Q: One valine on a strand of the target is touched by three ring-bearing side chains of the binder. The target is a TIGR03086 family protein from Actinomycetes, and the binder is a 64-residue minibinder.

Target sequence: MRSALAGAVELLDRSLAYTRTALAAVTPDRLDAPTPCADWDLDALLEHMDDALDAFTEAATGSVALVPTTGAPRLASIRDKACALLGWWCEHPPSSVAVGGAALPADLLVGAAALEISVHGWDVHRALGHDEPLPEELARVLLPLARLLVGAEDRPCRFAPPVTPAPSATASEQLLGFLGRS

Starting binder: SRIRRFADRARGELDQALAEGDEDEAELIVRVAHFNWFLKSHEAESDEDREALEEMRKMIIANQ

Computed backbone of the complex, before any changes:
Amino acid sequence: MRSALAGAVELLDRSLAYTRTALAAVTPDRLDAPTPCADWDLDALLEHMDDALDAFTEAATGSVALVPTTGAPRLASIRDKACALLGWWCEHPPSSVAVGGAALPADLLVGAAALEISVHGWDVHRALGHDEPLPEELARVLLPLARLLVGAEDRPCRFAPPVTPAPSATASEQLLGFLGRS
Amino acid sequence: SRIRRFADRARGELDQALAEGDEDEAELIVRVAHFNWFLKSHEAESDEDREALEEMRKMIIANQ
Repeated sequence: MRSALAGAVELLDRSLAYTRTALAAVTPDRLDAPTPCADWDLDALLEHMDDALDAFTEAATGSVALVPTTGAPRLASIRDKACALLGWWCEHPPSSVAVGGAALPADLLVGAAALEISVHGWDVHRALGHDEPLPEELARVLLPLARLLVGAEDRPCRFAPPVTPAPSATASEQLLGFLGRS
Repeated sequence: SRIRRFADRARGELDQALAEGDEDEAELIVRVAHFNWFLKSHEAESDEDREALEEMRKMIIANQ
């Protein structure tokens, strides 16, 4: 029987595949580009992505860093941390993890990491002037998760107000619109 | 603070679900609150933020 954790790990793998192409296109001269995250240029967005991966790694492993958090170039740091986190879940698939003294379902944590990685991958593409929608199957699975996890208090700080999708909106457009992106 | 508003909303939603006897909804609320506690713990900047987060942690443990 396929577990919910195995499905979430596959979602993380697909999210990393999408976002890796965005990160590969970043060059130092684009770090001042505005992003869909109103308060962040591309450099600040990348810093956030790097920090978020540390948080997800600490939740997954307790307090054990999988990759050194040195002064390594930020893009290499993000890539290495995301790959290590994926490898950790592929090899050590616990059903829950201890966070704050309570058991957090692992599939929720892994799915949330996939959502974070995918959506910010799209933000990086847009900062670079690219029109690279999220793959439809990925967006379709991420949308219910986003609806579960994102609350009104996350707006407008984390997410702009939702954008009403067009009648023919793709899954990518529906997810991004829910997260205040267009 | 944004963290205090989140903590108050999560408590209110949980209290409502419990009052209605909706055990599945209460369980879902606690799981989502736990994940958001985790995320918001990395954003705490003040003693008020940390106090709100500790209140949430106690709520999560008591209802898990």

How do they fit together?

A: The structures and outcomes here are all computed predictions, with no binding measurements behind them. That valine is Val99, met by His34, Trp37 and Phe38 on the binder's second helix. The same helix covers a hydrophobic surface that includes target Leu108, Leu148 and Leu149. The binder's first helix faces target Glu153, while its third helix and tail follow target Gly100 to Ala103.

Q: Which direction does affinity move with the binder substitution Phe6Arg?

A: Downward, in the prediction. Phe6, on the first helix, rests against target Glu153. Arginine could in principle pair with that glutamate, but the variant cannot be placed reliably on the target. The ring may matter more here than an opposite charge.

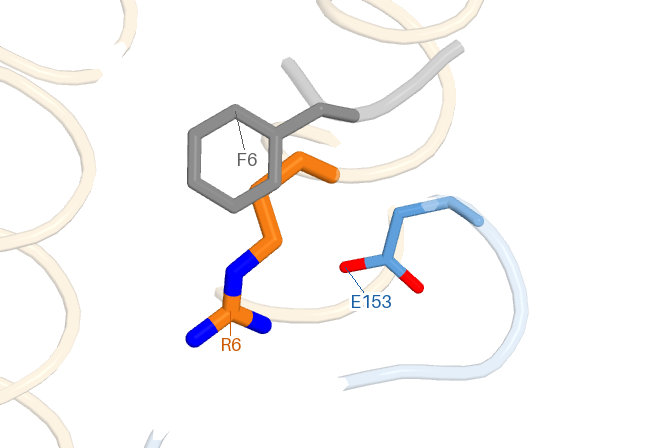
Phe6Arg beside target Glu153, with the old side chain gray, the new one orange and target residues blue. Only one of the repeated predictions is pictured each time, with dashes for its possible hydrogen bonds; the text goes by what most predictions agree on, which may be fewer bonds.

Q: Does the Ile60Tyr variant lose or gain affinity relative to the parent sequence?

A: It is predicted to lose affinity. Ile60, on the third helix, only grazes target Ala102, yet tyrosine leaves the docking uncertain. So faint a contact does not explain the loss.

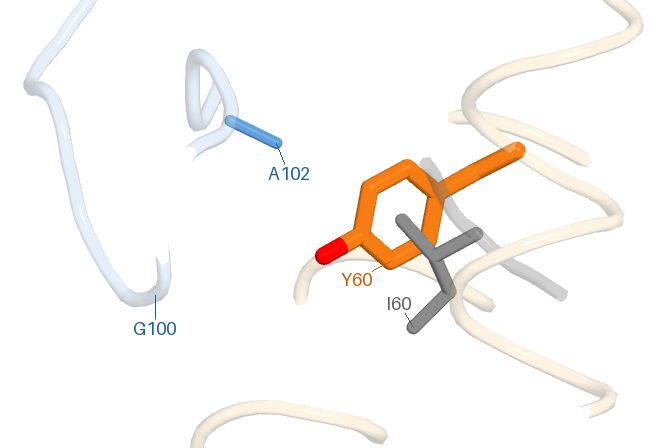
Ile60Tyr near target Gly100 and Ala102.

Q: Does Arg57His outperform the parent sequence at binding?

A: No, it is predicted to underperform. Arg57 reaches from the third helix to target Gly100, in a loop. With histidine no dependable arrangement emerges, perhaps because the shorter side chain cannot span the gap.

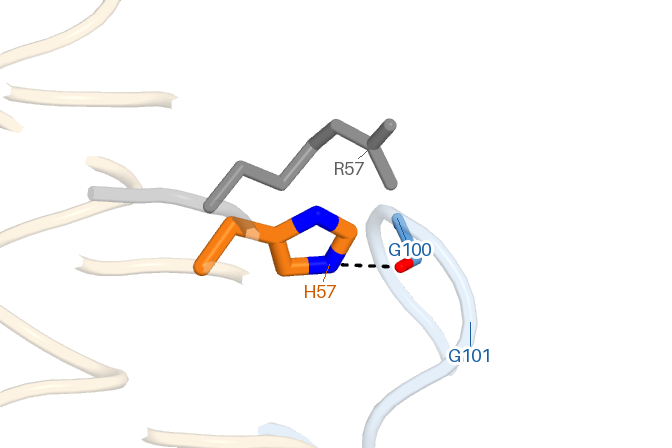
Arg57His near target Gly100 and Gly101.

Q: Good or bad for binding: Gln64Phe?

A: Bad, as modelled. Gln64, at the binder's tail, lies against target Ala102 and Ala103 and hydrogen-bonds to the Ala103 backbone. The phenylalanine variant has no settled position, suggesting that a rigid nonpolar ring suits this strand poorly.

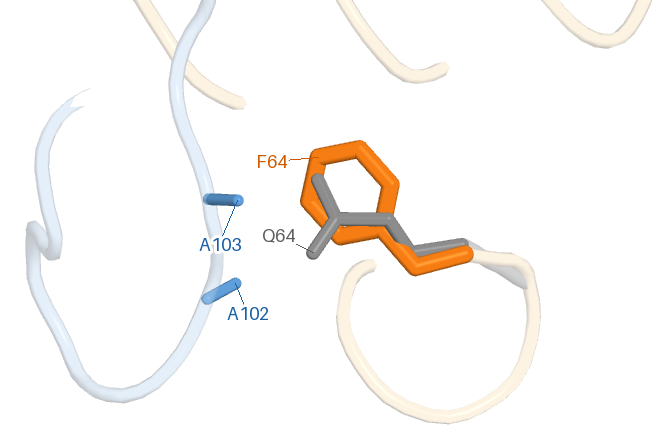
Gln64Phe, laid onto the parent's pose, near target Ala102 and Ala103.

Q: What is the expected effect of Gln64Met?

A: It is expected to diminish binding. Methionine is closer to glutamine in size and flexibility, but the placement is again unreliable. Glutamine's polar character may be what suits the backbone of target Ala103.

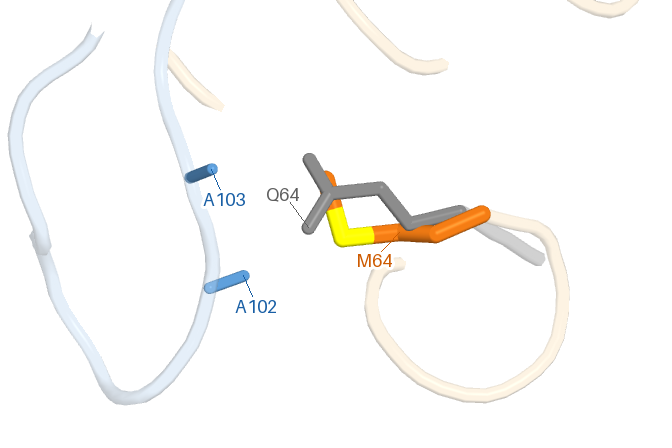
Gln64Met near target Ala102 and Ala103.

Q: Which way does affinity go with Asn36Tyr?

A: Downward, as computed. Asn36, on the second helix, hydrogen-bonds to the backbone of target Leu149. Tyrosine gives no trustworthy complex, possibly because its ring is too bulky where a small amide fits.

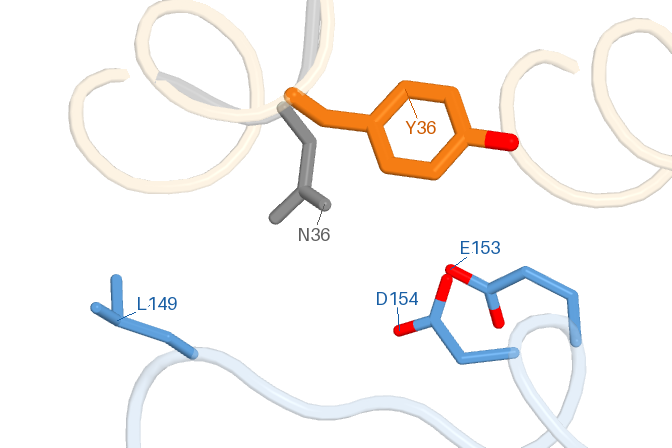
Asn36Tyr, laid onto the parent's pose, near target Leu149, Glu153 and Asp154.

Q: Does Arg31Asn lose or gain affinity?

A: It gains a great deal of predicted affinity, and this variant becomes the parent sequence. Both side chains rest on target Pro105 from the second helix, and binder Phe38 loses its contact with target Leu109, so the contacts do not explain the gain. A short, neutral side chain may be easier to accommodate beside the proline.

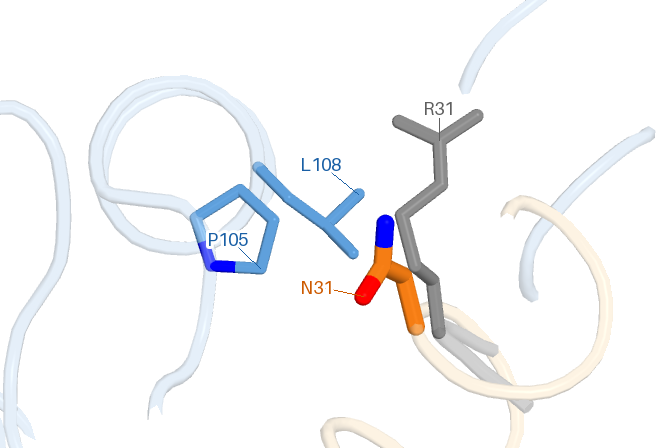
Arg31Asn near target Pro105 and Leu108.

Q: Does Phe6Tyr outperform that new parent sequence?

A: Yes, it outperforms in the prediction, and Tyr6 is carried forward with Asn31. The ring still lies against target Glu153, and binder Leu39 picks up a contact with target Arg158. Unlike arginine, tyrosine keeps the aromatic face, and its hydroxyl plausibly suits these charged surroundings.

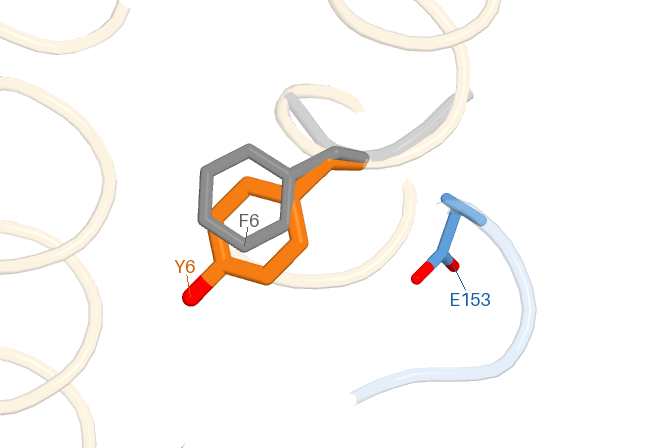
Phe6Tyr beside target Glu153.

Q: Is Gln64Arg good or bad for binding?

A: Bad, by prediction. Arginine preserves the hydrogen bond to the backbone of target Ala103 but gives up glutamine's packing against Ala102 and Ala103. Taken with the phenylalanine and methionine variants, this suggests that the position needs both polarity and a close fit.

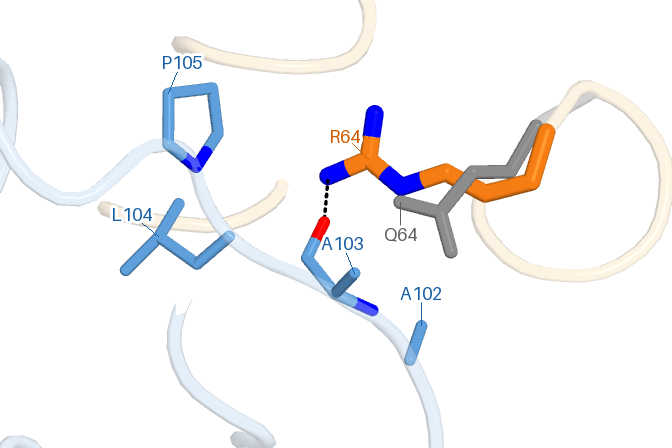
Gln64Arg alongside target Ala102, Ala103, Leu104 and Pro105.

Q: What effect should His42Gln have on binding?

A: It is expected to have essentially none, so His42 stays. In this parent sequence the histidine, on the second helix, only brushes target Ala55, and glutamine does likewise. There seems to be little interaction to lose.

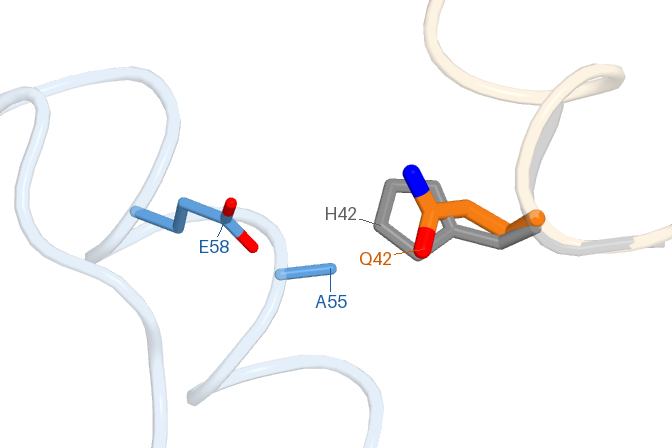
His42Gln near target Ala55 and Glu58.

Q: Where does affinity move with Asp24Glu and Asn31Lys together?

A: Sharply downward, as modelled. Binder Asp24, on the second helix, has no consistent target contact, while Asn31 touches target Pro105. The double variant has no reliable docking. Lysine restores a long, positive side chain like the earlier arginine, which makes it the likelier cause, but neither substitution is tested alone.

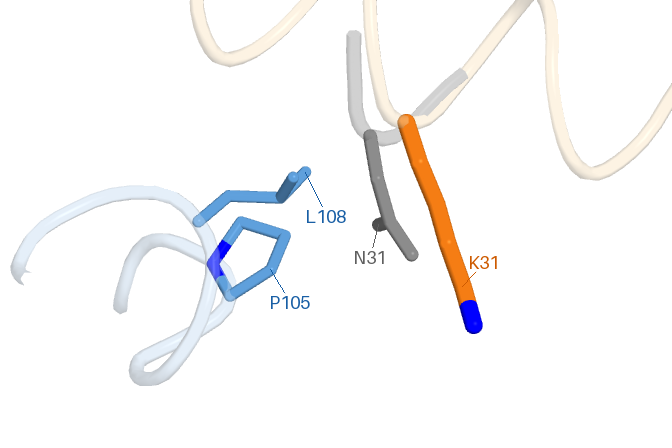
Asn31Lys near target Pro105 and Leu108.

Q: Is affinity lost or gained with Leu39Ile?

A: Neither, in the prediction, and Leu39 stays. Leucine, on the second helix, leans on target Arg158, which isoleucine scarcely reaches. Binder Lys40 also comes near the like charge of that arginine. Neither shift appears to count for much.

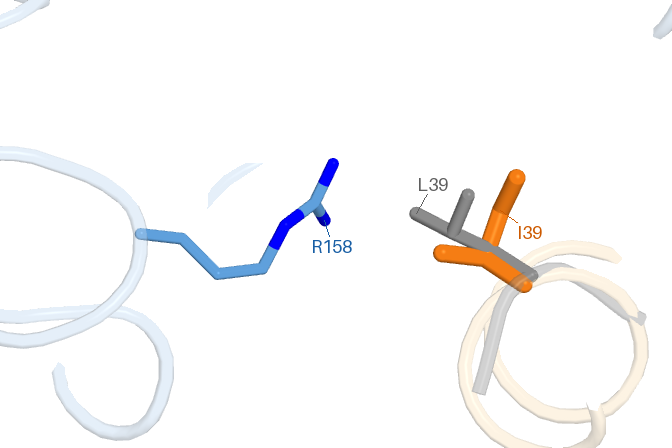
Leu39Ile beside target Arg158.

Q: Does His34Trp outperform the parent sequence?

A: No, it is predicted to underperform by a wide margin. His34 hydrogen-bonds to the backbone of target Val99 and nestles among Val99, Ala102, Ala103 and Leu104. Tryptophan keeps those neighbours and adds Val97, but bonds to the Ala102 backbone instead.

Elsewhere, binder Phe35, Phe38 and Ile61 gain contacts with target Phe56, Glu58 and Gly101 respectively, while binder Trp37 leaves Gly100 and Leu39 leaves Arg158. The larger ring may shift the whole interface, and touching more residues need not mean fitting better.

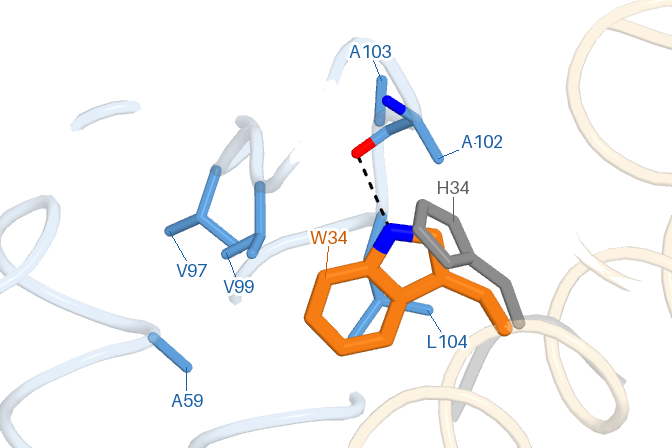
His34Trp among target Ala59, Val97, Val99, Ala102, Ala103 and Leu104.

Q: Good or bad for binding: Asn31Ser with His34Met?

A: Very bad, as computed. Serine still touches target Pro105. Methionine loses the hydrogen bond to target Val99 and the contact with Ala103, and binder Phe38 also parts from Val99. The blame cannot be divided, though both replacements of His34 lack the same backbone bond, which hints at its importance.

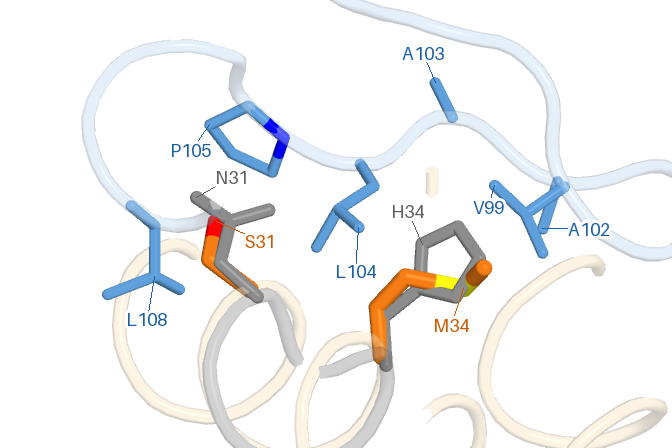
His34Met and Asn31Ser near target Val99, Ala102 to Pro105, and Leu108.

Q: What is the expected effect of Leu28Glu with Phe35Val?

A: The pair is expected to enhance binding, and both enter the parent sequence. On the second helix, Glu28 lies against target Leu148 as leucine does. Phe35 touches target Leu109, Ala112 and Leu149, whereas Val35 touches Leu104, Leu108 and Leu149. Binder Asn36 regains its bond to the Leu149 backbone, and Arg57 its contact with target Gly100. The smaller valine may let the helix seat better among the leucines, but the gain could come from either substitution.

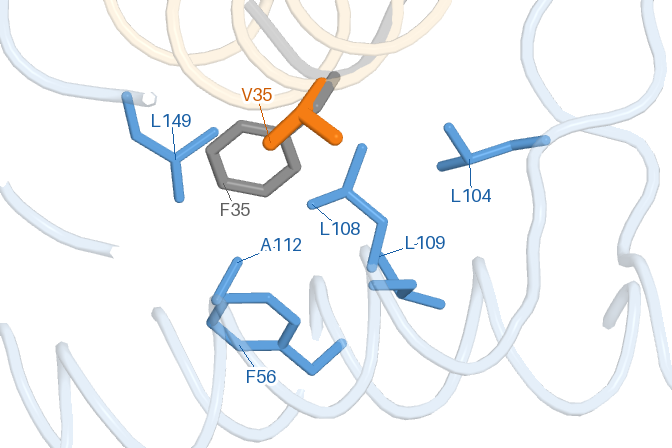
Phe35Val among target Phe56, Leu104, Leu108, Leu109, Ala112 and Leu149.

Q: Which direction does affinity take with Asn36Gln and Trp37Tyr?

A: Predicted affinity stays about where it is, so neither is kept. Glutamine maintains the bond to the backbone of target Leu149, and tyrosine covers target Val99 and Gly100 as tryptophan does. Binder Arg2 and Arg5 add contacts with target Arg158 and Glu153 respectively, without evident benefit. Similar chemistry seems to do a similar job at each position.

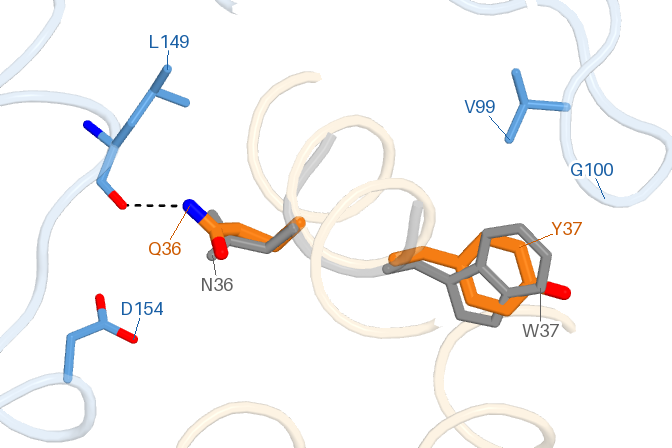
Trp37Tyr and Asn36Gln near target Val99, Gly100, Leu149 and Asp154.

Q: Does the Asn36Arg variant lose or gain affinity?

A: It loses affinity in the prediction. Arginine retains the backbone bond to target Leu149, presses against that leucine and forms salt bridges with target Glu153 and Asp154, while binder Arg9 stops packing against Glu153. These contacts do not readily explain a loss. The two arginines may compete, or this position may tolerate bulk poorly, as the tyrosine variant also suggests.

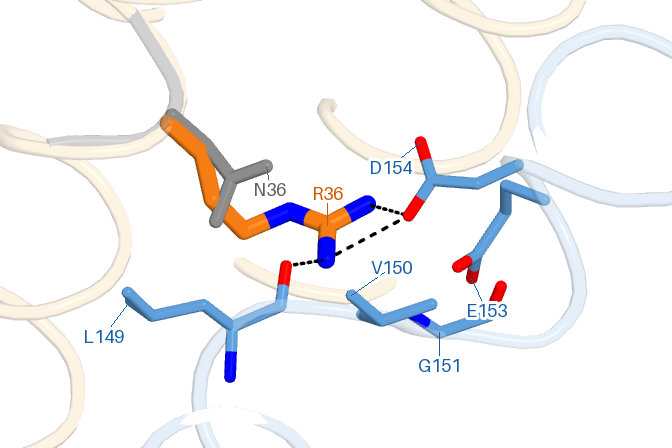
Asn36Arg near target Leu149, Val150, Gly151, Glu153 and Asp154.

Q: Does Arg2Met with His42Phe outperform the parent sequence?

A: No, it is predicted to underperform badly. Arg2, on the first helix, rests on target Glu153 near the like charge of Arg158, and His42 now lies against target Ala55. Methionine would remove that repulsion, yet the variant has no credible placement. Both substitutions trade a polar side chain for a hydrophobic one, and either could be responsible.

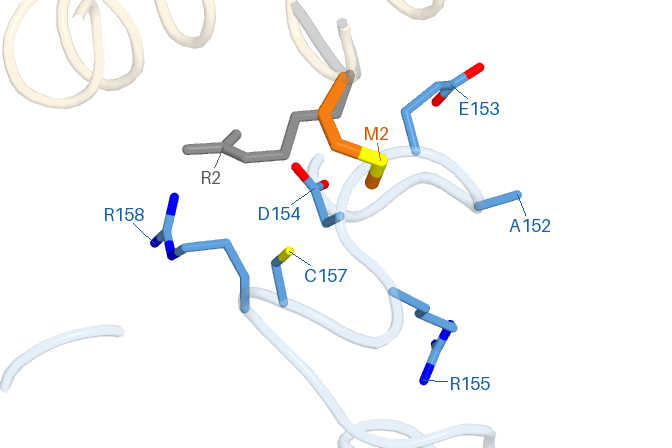
Arg2Met, laid onto the parent's pose, near target Glu153, Asp154, Cys157 and Arg158.

Q: Which variant ranks highest overall?

A: The one carrying Phe6Tyr, Leu28Glu, Arg31Asn and Phe35Val. It is predicted to bind far better than the start, and its interface is modelled with confidence.

Its sequence: SRIRRYADRARGELDQALAEGDEDEAEEIVNVAHVNWFLKSHEAESDEDREALEEMRKMIIANQ

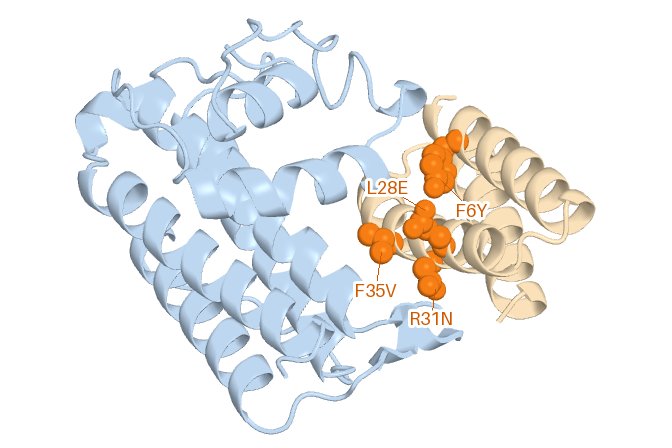
The whole final complex, with the target pale blue, the binder pale orange and side chains that differ from the start as orange spheres.

Q: What does this target want from a binder?

A: The predictions favor a closely fitting second helix. That means histidine at 34 to bond with the backbone of target Val99, a small neutral asparagine at 31 beside target Pro105, and an amide at 36 for the backbone of target Leu149. Valine at 35 suits the target's leucines, at least when paired with Glu28. Aromatic residues at 37 and 38 cover target Val99 and its surroundings, though position 38 is never varied.

Around that core, they favor tyrosine at 6 against target Glu153, arginine at 57 reaching target Gly100, isoleucine at 60, and glutamine at 64 along target Ala103. Binder Arg9, Lys40 and Glu43 form modelled salt bridges with target Glu153, Asp154 and Arg158 respectively, whose worth is untested. Positions 39 and 42 each accept a modest change.

The predictions disfavor arginine at 6, 31, 36 or 64, larger rings at 34, 36, 60 or 64, and giving up the Val99 backbone bond, even in exchange for additional contacts.